Researcher: The target is the flagellar protein FlgN from Pseudomonas, with this sequence: MASEYSLTDVLERLYQNQLALEAAVMERTLWAEQQNALEVGENVRGALHTIGENAGHIKQGLARLGGADLT

The starting binder is a nanobody: DVQLVESGGGLVQPGGSLRLSCAASGRSIRVYTMGWFRQAPGKEREFVVAISYDGKTEDAVSLEGRFTISRDNAKNTVYLQINSLRPEDTAVYYCASVLPYTLQNPADEDEYDYWGQGTLVTVSS

How does it sit on the target?

Modeller: The structures and binding effects are all predictions from modelled interfaces, not measurements. Numbering runs sequentially along each chain, with no antibody scheme.

The nanobody lies against a helical surface. In CDR1, Arg27 rests on target Ala20, Arg30 forms a salt bridge with target Glu27, and Val31 fits against target Ala23, Met26 and Glu27. Tyr53 in CDR2 and Tyr101 in CDR3 both meet target Met26 and hydrogen-bond to target Arg45. Elsewhere in CDR3, Leu99 covers target Glu22 and Ala23, Asp113 pairs with target Lys59, and Tyr114 hydrogen-bonds to target Gln16.

Researcher: That design is our first template. What does Arg30His+Val31Leu+Thr102Tyr do to it?

Modeller: The predicted effect is negative. Histidine is shorter than arginine and mostly neutral, so it probably cannot keep the salt bridge to target Glu27. Leucine adds bulk where Val31 already fits, and tyrosine enlarges a residue that only grazed target Glu22 and Gly52. The variant has no reliable pose, and no single mutation can be blamed.

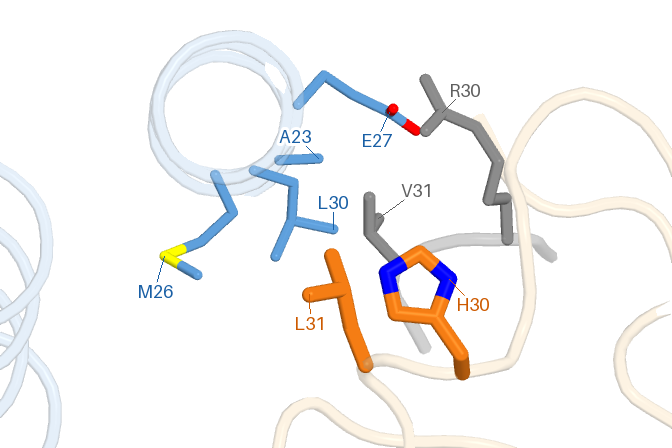
Val31Leu and Arg30His beside target Ala23, Met26, Glu27 and Leu30, with old side chains gray, new ones orange and target residues blue. The close-ups each come from a single predicted structure, whose polar contacts are dashed; the text counts only contacts that most of the models share.

Researcher: What about Arg27Lys?

Modeller: Predicted affinity is about the same, so the template stays. Lysine keeps the positive charge and a long aliphatic stem, which might lie on target Ala20 as arginine's did, although its placement is uncertain.

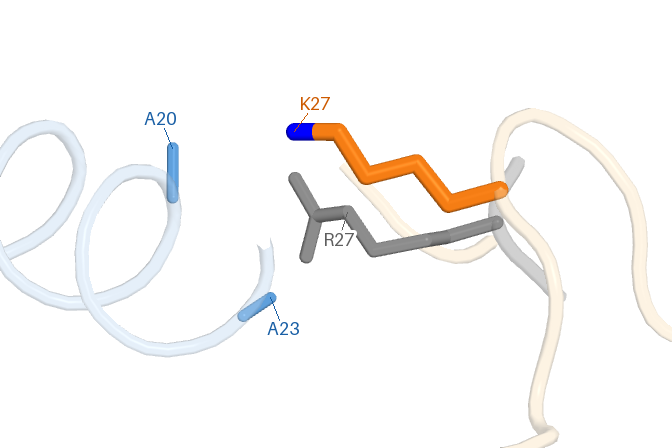
Arg27Lys near target Ala20 and Ala23.

Researcher: And Asp113Trp?

Modeller: It gives a poorer predicted binder. Besides its salt bridge with target Lys59, the aspartate hydrogen-bonds to target Tyr15 and touches target Leu19. Where tryptophan would settle is unclear, but a large neutral ring cannot supply that charge pairing and may crowd the site.

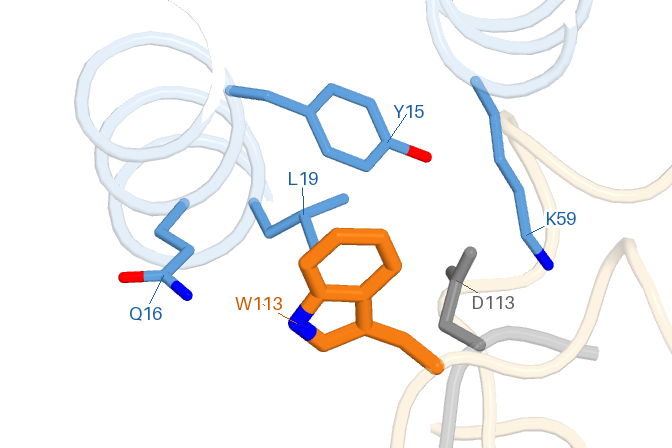
Asp113Trp among target Tyr15, Gln16, Leu19 and Lys59.

Researcher: How does Tyr53Ser fare?

Modeller: It comes out behind in the prediction. The tyrosine ring lies against target Met26 and Leu30, and the residue also bonds to target Arg45. Serine is probably too small to cover that hydrophobic patch, though there is no dependable structure to confirm it.

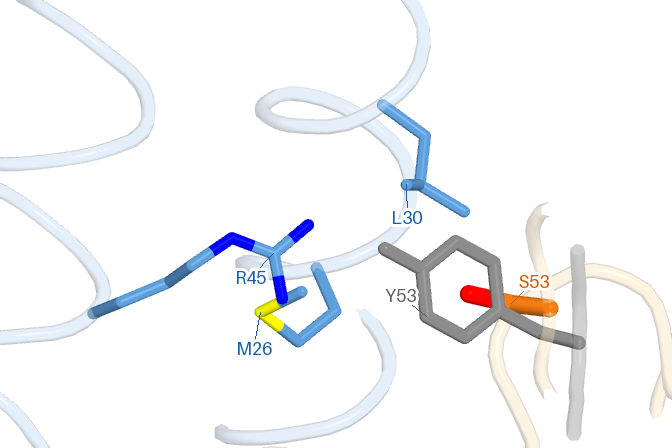
Tyr53Ser with target Met26, Leu30 and Arg45.

Researcher: What happens with Tyr53Phe+Pro100Phe+Tyr114Thr?

Modeller: Predicted affinity is lower. Phenylalanine at binder position 53 lacks a hydroxyl to offer target Arg45, and threonine may fall short of target Gln16. Binder Pro100 only brushes target Met26, but its rigid ring could help shape CDR3. With the new pose unresolved, any of these could contribute.

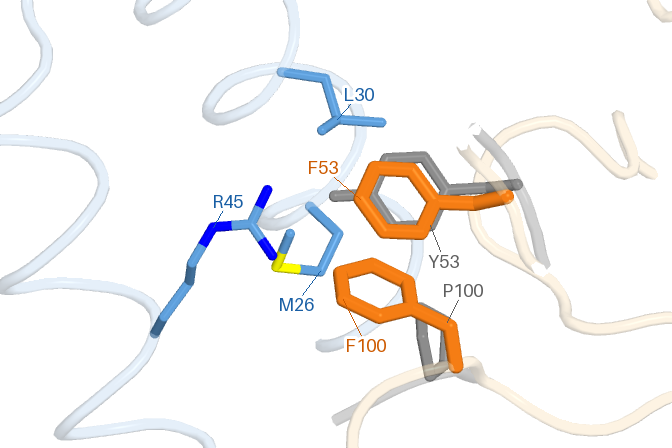
Tyr53Phe and Pro100Phe near target Met26, Leu30 and Arg45.

Researcher: What does Arg30Met+Asp113Trp give?

Modeller: A negative predicted effect. Both charged side chains become neutral, ruling out the salt bridges to target Glu27 and Lys59, and no trustworthy pose emerges. Asp113Trp is already unfavorable alone, so this round says little about the methionine.

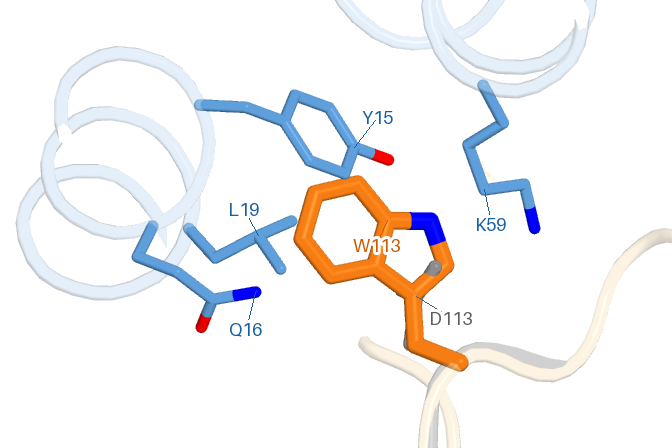
Asp113Trp, laid onto the template's pose, beside target Tyr15, Gln16, Leu19 and Lys59.

Researcher: And Tyr112His+Asp113Ser?

Modeller: The prediction is essentially level, and the template is unchanged. Binder His112 loses a faint contact with target Lys59. Ser113 gives up the bonds to target Tyr15 and Lys59 and only skims target Leu19. Elsewhere, binder Tyr101 gains backbone hydrogen bonds with target Glu22 and Gly52, binder Thr102 settles on target Leu19, and binder Arg27 leaves target Ala20. The gains may offset the losses, so the aspartate appears replaceable in this setting.

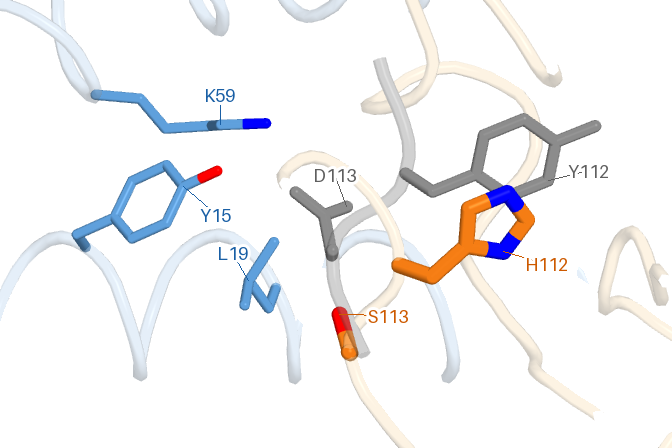
Asp113Ser and Tyr112His with target Tyr15, Leu19 and Lys59.

Researcher: How about Tyr32Phe+Pro100Leu+Thr102Leu?

Modeller: This variant is a poorer predicted binder. The original residues make only glancing contacts: Tyr32 with target Ala23, Pro100 with target Met26, and Thr102 with target Glu22 and Gly52. Those contacts don't explain the result, and the new pose is uncertain. Losing the proline might alter the loop, but that change is not isolated.

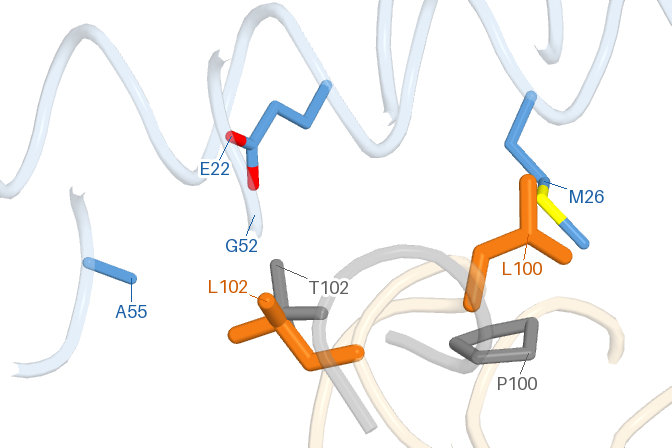
Pro100Leu and Thr102Leu, laid onto the template's pose, near target Glu22, Met26, Gly52 and Ala55.

Researcher: What does Glu111Ser+Tyr114Gly do?

Modeller: It comes out far ahead in the prediction and becomes the template. Ser111 keeps the backbone hydrogen bond to target Lys59, while Gly114 loses the bond to target Gln16. Binder Tyr101 gains backbone hydrogen bonds with target Glu22 and Gly52, binder Thr102 meets target Leu19, and binder Arg27 lifts off target Ala20.

The same shifts accompany Tyr112His+Asp113Ser without a net benefit, so they may help only while binder Asp113 is retained. Removing a negative charge could also suit this acidic target. Neither mutation can take the credit alone.

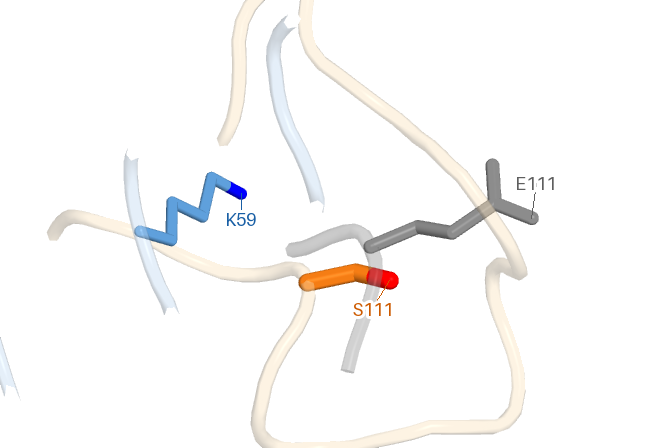
Glu111Ser beside target Lys59.

Researcher: On that template, what about Thr102His?

Modeller: Predicted affinity is higher, and the mutation is carried forward. Threonine lay against target Leu19 and hydrogen-bonded to target Glu22. Histidine still bonds to that glutamate and now rests against target Tyr15, Glu22 and Ala55. A polar ring plausibly fills this space better while still satisfying the carboxylate.

Binder Arg27 regains target Ala20, and binder Tyr32 closes onto target Ala23. Meanwhile binder Tyr101 loses its recent backbone bonds, and binder Gln104 loses a bond to the backbone of target Gly52, so these seem dispensable.

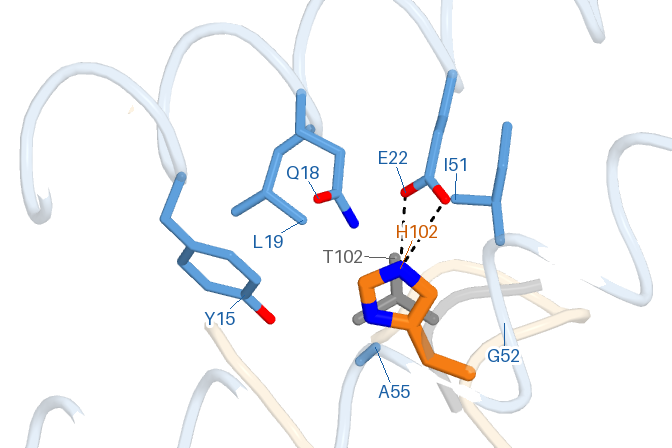
Thr102His among target Tyr15, Leu19, Glu22, Gly52 and Ala55.

Researcher: And Tyr53Leu+Tyr101Trp+Gly114Tyr?

Modeller: The predicted effect is positive, and all three enter the template. Leu53 keeps contact with target Leu30 but gives up target Met26 and Arg45. Trp101 stays against target Met26 and Leu48, leaves target Arg45 and His49, and both touches and hydrogen-bonds to target Glu22. An indole offers a broad hydrophobic face with an NH donor, which may suit this mixed site. Binder His102 also gains contact with target Gly52.

The restored Tyr114 bonds to target Gln16 and leans on target Leu19. The contributions can't be separated, but neither the glycine nor those bonds to target Arg45 appear essential.

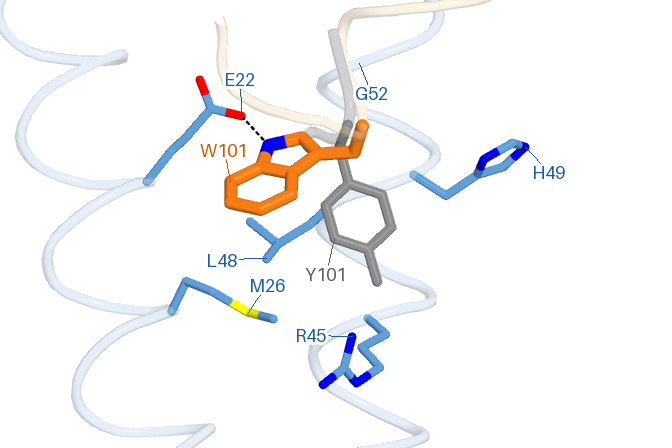
Tyr101Trp with target Glu22, Met26, Arg45, Leu48 and His49.

Researcher: How does Arg30Ser+Trp101Ala compare?

Modeller: It falls behind the template in the prediction. Serine loses the salt bridge to target Glu27 and only grazes target Leu30. Alanine still reaches target Leu48, but not target Glu22 or Met26. Binder Tyr32 slips off target Ala23 as binder Arg27 picks it up, and binder Tyr114 loses its bond to target Gln16. Shortening both side chains probably strips away too much interface.

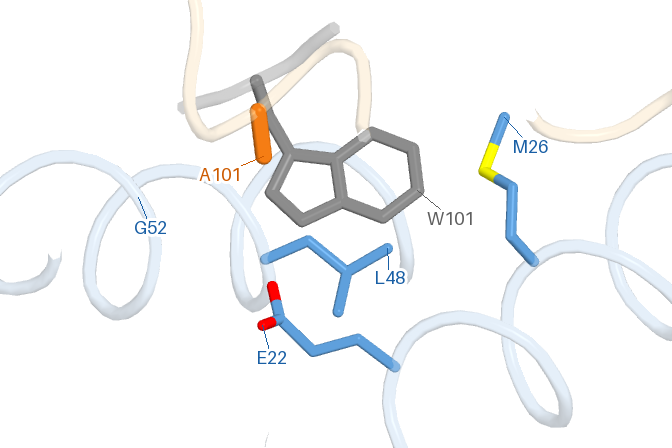
Trp101Ala near target Glu22, Met26, Leu48 and Gly52.

Researcher: What about Arg27Leu+Arg30Pro?

Modeller: Predicted affinity is lower. Leucine fails to hold the contact with target Ala20, and proline trades the salt bridge for a light touch on target Leu30. Binder Ser28 now hydrogen-bonds to target Glu27, and binder Leu53 reaches target Met26. However, binder His102 loses its packing with target Gly52, as does binder Tyr114 with target Leu19. A neutral hydrogen bond may be a poor substitute for the charge pair, and proline could also constrain CDR1.

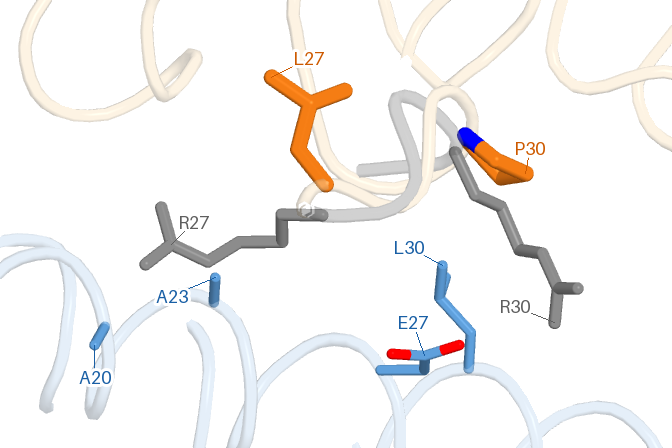
Arg30Pro and Arg27Leu beside target Ala20, Ala23, Glu27 and Leu30.

Researcher: And Val31Met+Trp101Val+Asp113Glu?

Modeller: That makes a far poorer predicted binder. It cannot be placed reliably, so the reasons are inferred from the template. Valine lacks tryptophan's reach and its donor for target Glu22. Methionine may crowd the site at target Ala23, Met26 and Glu27. Glutamate keeps the charge, but its extra length could misalign the bonds to target Tyr15 and Lys59.

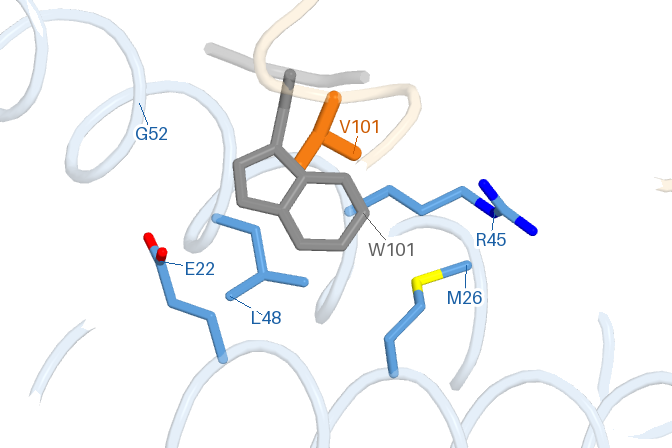
Trp101Val with target Glu22, Met26, Arg45, Leu48 and Gly52.

Researcher: What does Tyr32Val+Leu99Asp+Tyr114Leu do?

Modeller: The predicted effect is strongly negative. In the template, Leu99 nestles against target Leu19, Glu22 and Ala23. Aspartate there would put a negative charge on a largely nonpolar patch beside another carboxylate, which is likely to be costly. Val32 may not reach target Ala23, and the Leu114 side chain cannot hydrogen-bond to target Gln16. No firm pose is available to check these ideas.

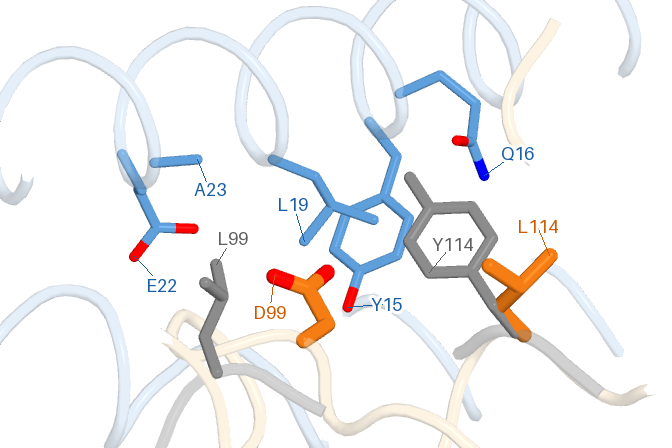
Leu99Asp and Tyr114Leu, laid onto the template's pose, near target Gln16, Leu19, Glu22 and Ala23.

Researcher: How about Tyr32Trp+Leu99Val+Tyr112Arg?

Modeller: It comes out far behind in the prediction. Neither Trp32 nor Val99 keeps a stable target contact, so their packing around target Leu19, Glu22 and Ala23 disappears. Arg112, like the tyrosine, merely brushes target Lys59. Valine is hydrophobic but shorter than leucine, suggesting that reach matters here, although the other mutations may share the blame.

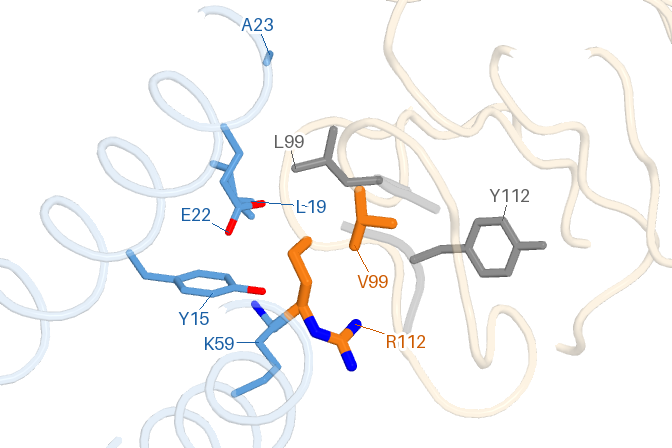
Leu99Val and Tyr112Arg with target Tyr15, Leu19, Glu22, Ala23 and Lys59.

Researcher: Which design is best overall?

Modeller: The template carrying Tyr53Leu+Tyr101Trp+Thr102His+Glu111Ser, with binder position 114 back at tyrosine. It is a far better predicted binder than the start, and its interface is modelled with confidence.

Its sequence is: DVQLVESGGGLVQPGGSLRLSCAASGRSIRVYTMGWFRQAPGKEREFVVAISLDGKTEDAVSLEGRFTISRDNAKNTVYLQINSLRPEDTAVYYCASVLPWHLQNPADEDSYDYWGQGTLVTVSS

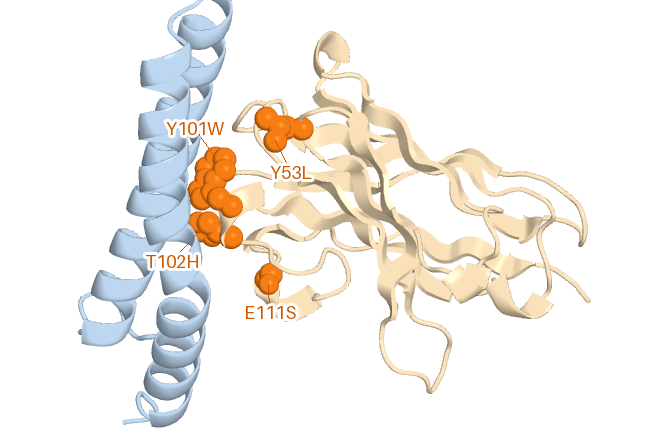
The whole final complex, with the target pale blue, the binder pale orange and side chains that differ from the start as orange spheres.

Researcher: So what does this target want from a binder?

Modeller: The predictions favor rings that can both pack and hydrogen-bond around target Glu22. Binder His102 has the clearest support, from a single mutation, while Trp101 is supported only in combination. They also favor hydrophobic cover over target Leu19, Ala23, Met26 and Leu30, supplied by binder Leu99, Val31, Tyr32 and a sizeable residue such as leucine at position 53.

On either side, the favored design pairs binder Arg30 with target Glu27 and binder Asp113 with target Lys59, though serine at 113 is tolerated in one combination. Binder Asp110 and Ser111 hold that lysine through backbone bonds, so position 111 needs no charge. Binder Tyr114 reaches target Gln16 and Leu19 but appears optional.

The predictions argue directly against serine at binder position 53 and tryptophan at 113. From combined mutations, they also discourage shrinking binder Trp101, shortening or charging Leu99, enlarging Val31, and replacing Arg30 or Pro100.